# Changing a minibinder against a Paracoccus LysR substrate-binding domain-containing protein

Target, a LysR substrate-binding domain-containing protein from Paracoccus: MAGPNEQVVISAVPLMGELIVPALMNIGATFPEIGVVYRSELGFANLADCSTIAIRAGAEPAGDRLAVRWLGRISVALVATQAYIARHGLPETPADLARYEMVAHDFPDGAAPWSRWLLHHTRTQRTIFRTNDETVLRLAIRSGRCAGFLPISSLIWSPELVELMPSSDEWAAPLWLVHDRGASQACRDVGRELADIVSRQLE

Starting minibinder: RRRRDDDDDELFRKYQPDLQPAVFAPNAGEARAALERQPREVLEVALDFFEHIAARRGGKRGEMYRELYEFLAEELR

Predicted starting complex, target first:
Amino acid sequence: MAGPNEQVVISAVPLMGELIVPALMNIGATFPEIGVVYRSELGFANLADCSTIAIRAGAEPAGDRLAVRWLGRISVALVATQAYIARHGLPETPADLARYEMVAHDFPDGAAPWSRWLLHHTRTQRTIFRTNDETVLRLAIRSGRCAGFLPISSLIWSPELVELMPSSDEWAAPLWLVHDRGASQACRDVGRELADIVSRQLE
Amino acid sequence: RRRRDDDDDELFRKYQPDLQPAVFAPNAGEARAALERQPREVLEVALDFFEHIAARRGGKRGEMYRELYEFLAEELR
């Protein structure tokens, strides 16, 4: 098999896998001639190569060379297994979360809205470990030995995970699709399809 | 195995490839069309599955999932 004539790199902030992978499968079917590389990373890829799409959370990206599209708001839930809840009870107030064992993604301190929220509402927070691997994070929570924050999209296929409290708007972050204004046709085609699918999932 | 959650977990994961087209369809019509192409065995799992995700999802996506649950409940009567 000859390599594809064109490549597109998708660089997304961590924890986006369950949201983005279904779209990637559709993109692969729609554009079989385009090679797609998906990277889950905190840094931003070099958009100047005109073949890279970034998925960013938080402040709207700004720049004269950027094409930016709103995708929606990524929401997270604070979850644990039913077994964990049976042993530890549900919290009555946010301060009660201080008694829970937590695991977290290793975002820089204060970067995630839900991490800031949790720190604000508890005097001490017991984090068992932090990880930069979203698979490790999901495995830890599914073990029944801790709680943690996961995107709501991660819960579609995980009926064993139960919300400890209603999700807060303070935990949500805006999500953006970004590429260079002069992006290749392949990049624009992939970007449009990705944005269409992901934004509908976030509705 | 406990009846409710352990059996549901395995079934939902087993049938994930069959259910994904409806889960990620752009609207209820396309979602129903995707489900109508499935055998009854899949529709029976889908009924439980869409009940589960409709209960946990708000917004337009949640409304679509509730419509799919109602559609499946009628189809399987």

Every structure here was predicted and every shift in binding was calculated from those modelled interfaces, with nothing measured.

## 1. P26W

The first candidate, P26W, was predicted to diminish binding sharply. In the starting design, this binder loop proline rested against the target's R200. With tryptophan, the binder could not be placed reliably on the target. The large, rigid indole may have been hard to accommodate there, and the starting design remained the current lead.

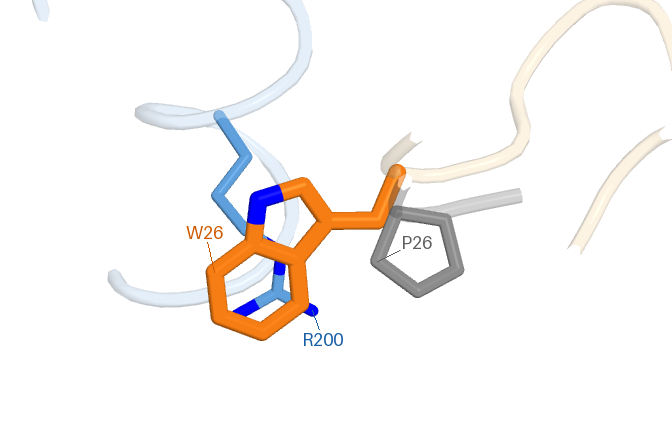
P26W beside the target's R200, with the old side chain in gray, the new one in orange and target residues in blue. Throughout, dashed lines are the polar contacts of just the one model drawn; the text follows the consensus of the predictions, so the two can differ.

## 2. R61Q

A large loss of binding was predicted for R61Q. The arginine, in binder helix 4, had donated a hydrogen bond to the backbone of the target's R200. Glutamine can also donate hydrogen bonds, but it is shorter and uncharged, so it may have fallen short. No dependable complex emerged to confirm this, and the change was dropped.

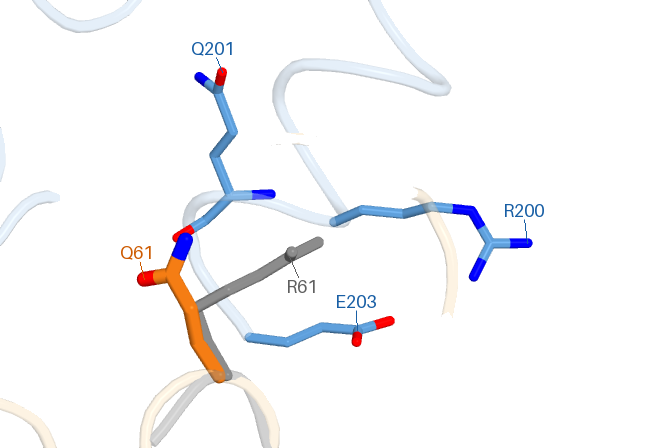
R61Q laid onto the earlier design's pose, with the target's R200, Q201 and E203.

## 3. Q16E

Q16E was predicted to diminish binding. The glutamine in binder helix 1 had lain against the target's W157, and the variant's position on the target was uncertain. Glutamate has nearly the same shape, which suggested that its charge was the problem, since a carboxylate is costly to shield from water beside an aromatic ring. Q16 stayed.

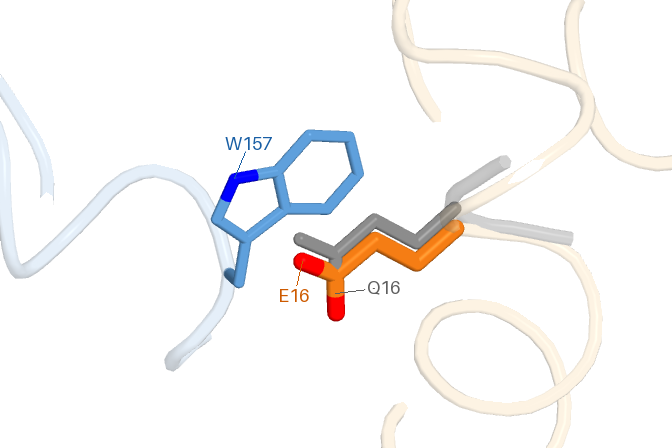
Q16E next to the target's W157.

## 4. D5E

With D5E, predicted binding was essentially unchanged. The aspartate, in a loop near the binder's N terminus, had made no consistent contact. The longer glutamate just grazed the target's P159 and E160, while binder D8 came to rest on P159. These peripheral contacts apparently added little, and the change was not kept.

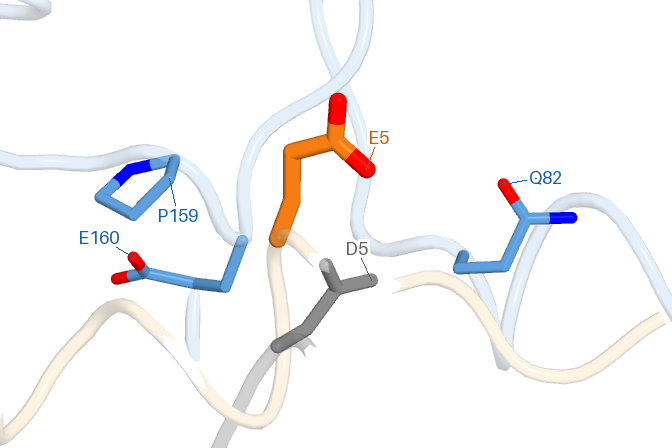
D5E with the target's Q82, P159 and E160.

## 5. K60T

K60T was predicted to diminish binding greatly. The lysine in binder helix 4 had lain along the target's E203, and the threonine variant yielded no trustworthy binding arrangement. Short, neutral and β-branched, threonine probably lacked both the reach and the complementary charge to partner that glutamate. The starting design was still the current lead.

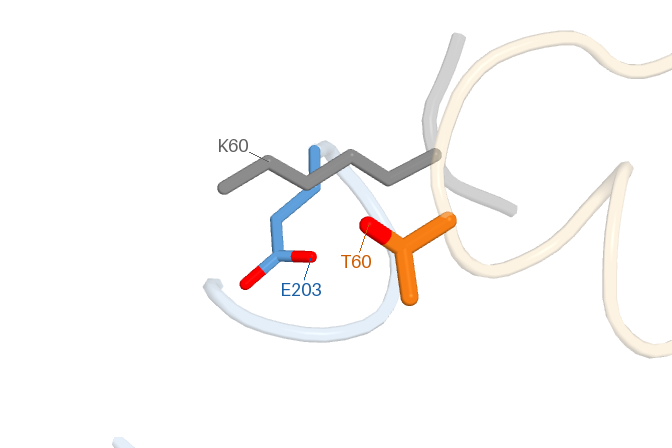
K60T near the target's E203.

## 6. R13H

The prediction for R13H was about level with the current lead. This arginine in binder helix 1 had formed a salt bridge with the target's E160 and a hydrogen bond to the W157 backbone, but it also sat near the target's positively charged R142.

Histidine kept no lasting contact, while binder H52 gained a hydrogen bond to the backbone of the target's I156. That bond and relief from repulsion may have offset the losses. R13 was retained.

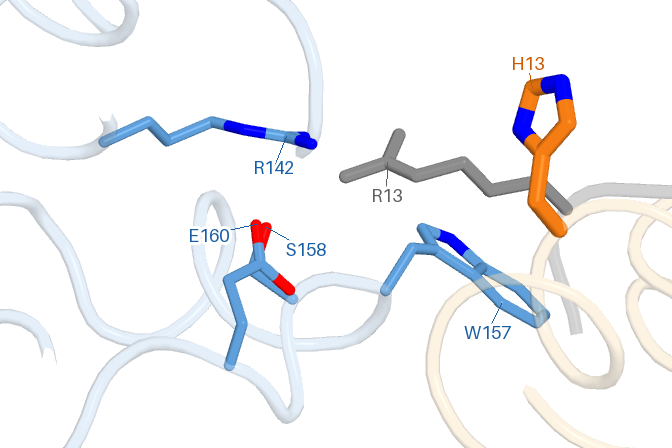
R13H among the target's R142, W157, S158 and E160.

## 7. H52R

Predicted binding fell steeply with H52R. The histidine in binder helix 3 had leaned on the target's P159, whereas the arginine variant had no well-defined place on the target. A compact ring can cover proline's nonpolar surface, and a long, flexible, charged side chain probably did so poorly. The candidate was set aside.

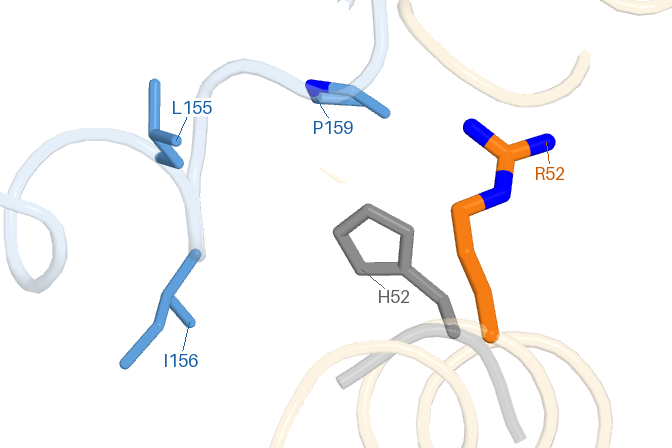
H52R with the target's L155, I156 and P159.

## 8. D9A

D9A was predicted to boost binding greatly. The aspartate in binder helix 1 had touched the target's P159 and E160, placing its negative charge close to that of E160. Alanine kept contact with both, and binder H52 gained a hydrogen bond to the target's I156 backbone.

That bond had also appeared with R13H without a net gain, so removing the charge repulsion was the likelier explanation. Alanine's preference for helices may have helped too. This candidate became the current lead.

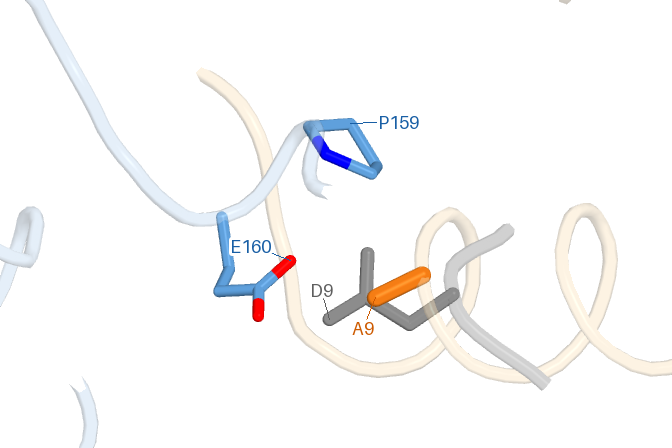
D9A facing the target's P159 and E160.

## 9. A9V/G58P

Together, A9V/G58P were predicted to diminish binding severely. Valine still met the target's P159 but lost E160, and proline in the binder loop lost glycine's faint contact with the target's E203. Binder Q20 settled against the target's W157, but the hydrogen bonds from binder R13 and H52 to the target backbone disappeared.

Valine suits a helix less well than alanine, and proline forbids many conformations open to glycine. Either could have shifted the binder, and neither was kept.

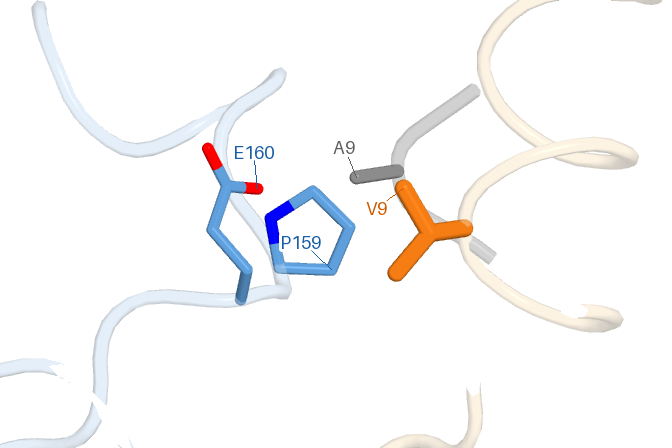
A9V beside the target's P159 and E160.

## 10. F12Y/P26K

A boost in binding was predicted for F12Y/P26K. Tyrosine in binder helix 1 preserved the aromatic contact with the target's P159. In the binder loop, lysine lay against the target's R200, which proline had only skimmed in the current lead. Binder H52 lost its hydrogen bond to the target's I156.

Lysine's flexible stem may have fitted alongside the arginine despite their like charges, where tryptophan could not. Neither change was tested alone, so the gain belonged to the pair, and both joined D9A in the current lead.

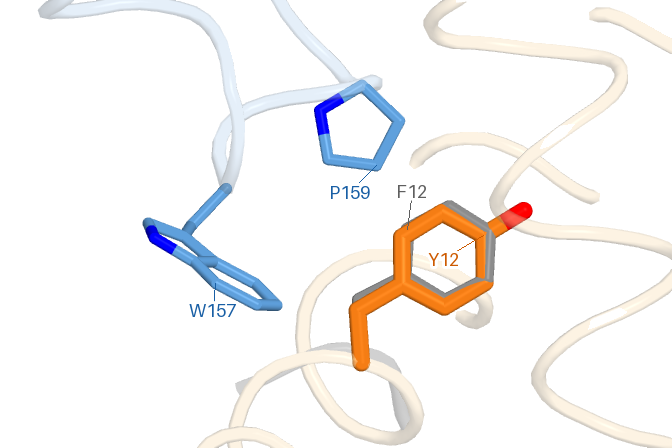
F12Y with the target's W157 and P159.

## 11. V23E/I53V

The V23E/I53V candidate was predicted to diminish binding drastically. V23 in binder helix 1 had covered the target's I156 and W157, and I53 in helix 3 had also touched I156. The variant could not be positioned with confidence. Adding a charge to this hydrophobic patch and shortening a side chain on it were both plausible causes, and the pair was discarded.

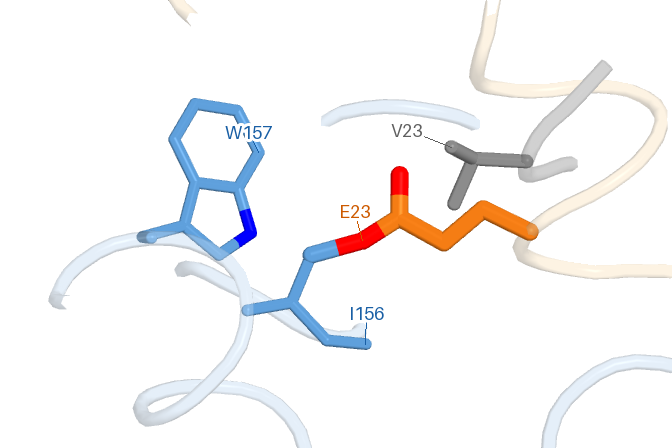
V23E next to the target's I156 and W157.

## 12. D5E/D8Q

D5E/D8Q was predicted to diminish binding. Both binder aspartates had been at the fringe of the interface. Now E5 pressed against the target's E160, and Q8, in helix 1, against P159.

Closer contact between glutamates may have brought repulsion. However, D5E alone had been neutral in the starting design, so Q8 or the altered background could also have mattered. The current lead stood.

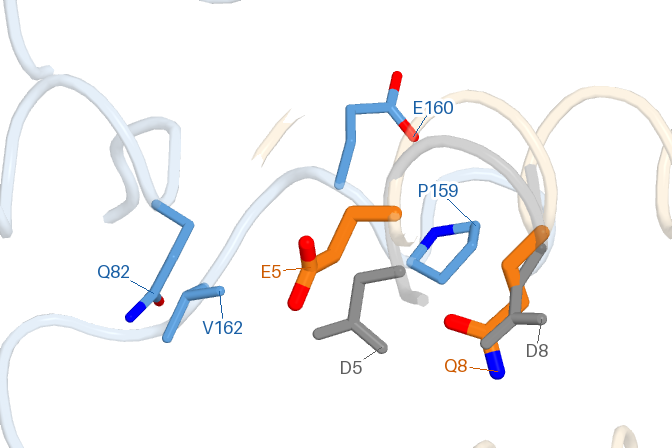
D5E/D8Q with the target's Q82, P159, E160 and V162.

## 13. Q16F/F24Y

For Q16F/F24Y, the prediction was diminished binding. Both positions lay in binder helix 1, and F16 kept the contact with the target's W157. F24 had nestled among the target's P22, I156 and Q201, with its backbone hydrogen-bonded to Q201. Tyrosine lost the I156 contact and that bond, and hydrogen-bonded to W157 instead.

Binder Y12 also reached W157, and H52 regained its bond to the target's I156 backbone. These additions may not have repaid a poorer fit at position 24, although F16 could equally have been responsible. Neither change was carried forward.

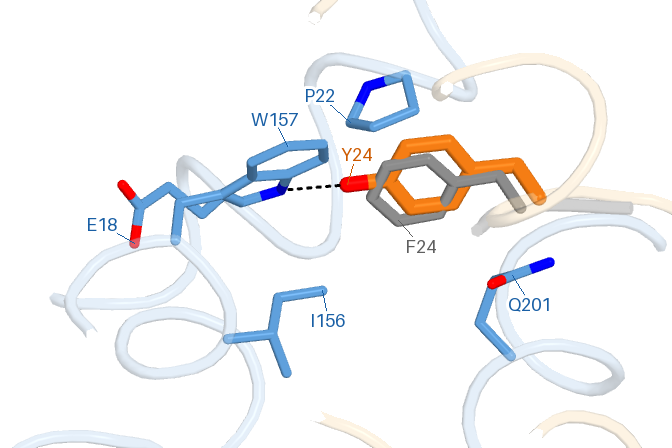
F24Y among the target's E18, P22, I156, W157 and Q201.

## 14. G59H

G59H was predicted to diminish binding substantially. Both residues at this binder loop position merely brushed the target's E203, and binder D8 gained contact with the target's P159, so the contacts did not explain the loss. The loop leading into helix 4 may have needed glycine's backbone freedom. G59 was kept.

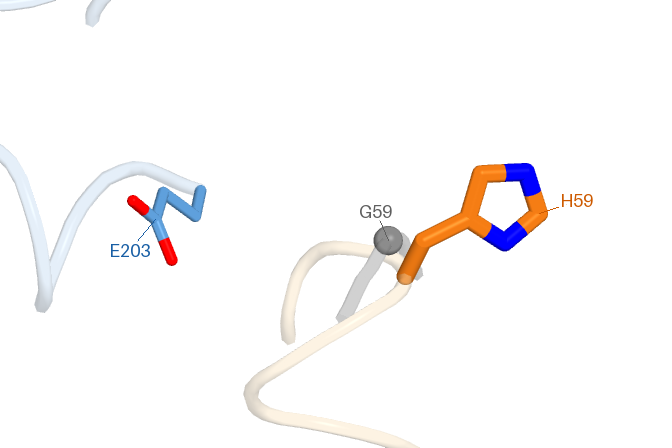
G59H near the target's E203.

## 15. F49Y/I53L

A heavy loss of binding was predicted with F49Y/I53L. In binder helix 3, F49 had contacted the target's I156 and W157, with I53 also against I156. The variant gave no reliable model of the complex. Although both changes were conservative, a snug nonpolar patch might not tolerate an added hydroxyl or different branching. Their effects could not be separated, and both were dropped.

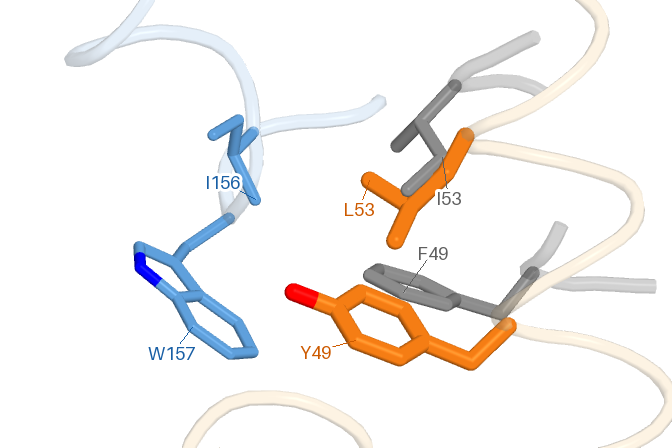
F49Y/I53L with the target's I156 and W157.

## 16. H52F

H52F was predicted to boost binding. Phenylalanine kept histidine's contact with the target's P159, and binder R56, also in helix 3, gained contact with the target's L155. Given the earlier loss with arginine, position 52 seemed to prefer a flat, nonpolar ring against the proline. The change was kept.

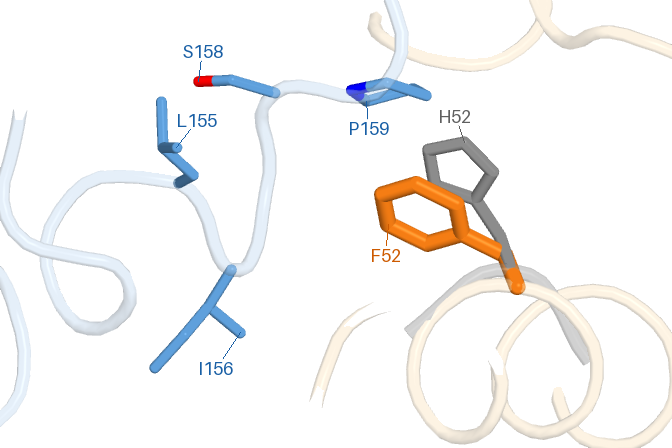
H52F with the target's L155, I156, S158 and P159.

## The final design and what the target wants

The best design carried D9A/F12Y/P26K/H52F. Its interface was modelled with confidence, and it was predicted to bind far better than the starting design.

Final minibinder: RRRRDDDDAELYRKYQPDLQPAVFAKNAGEARAALERQPREVLEVALDFFEFIAARRGGKRGEMYRELYEFLAEELR

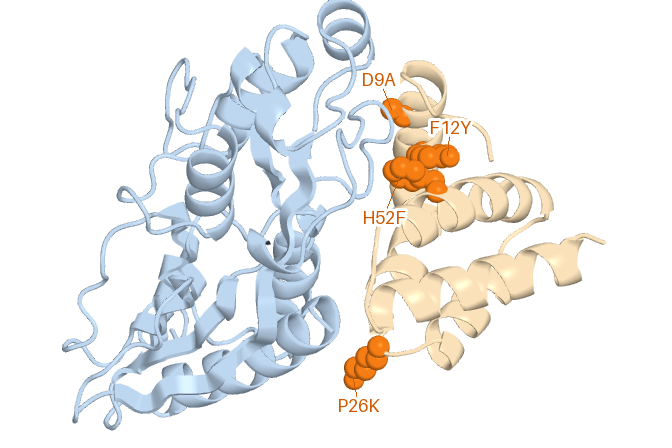
The whole final complex, with the target in pale blue, the binder in pale orange and the side chains that differ from the start as orange spheres.

The predictions favored nonpolar cover for the target's I156, W157 and P159. Binder V23, F24, F49 and I53 covered the I156/W157 patch, with L19 and the neutral Q16 also against W157. P159 was best served by aromatic rings at binder positions 12 and 52 and a small, uncharged alanine at position 9, near the target's E160.

Around this core, the predictions favored long, basic side chains. Binder K26, R57, K60 and R61 met the target's C-terminal stretch from R200 to E203. Binder R56 hydrogen-bonded to the target backbone at L155, S158 and L161 and formed a salt bridge with E163, although neither R56 nor R57 was varied. Binder R13 paired with the target's E160 but could give way to histidine at little predicted cost.

The predictions argued against acidic residues at binder positions 9 and 16, arginine at 52, tryptophan at 26, shorter neutral residues at 60 and 61, and replacing the loop glycine at 59. Evidence from paired changes was less specific, but it favored leaving G58 and the hydrophobic residues at 23, 24, 49 and 53 as they were.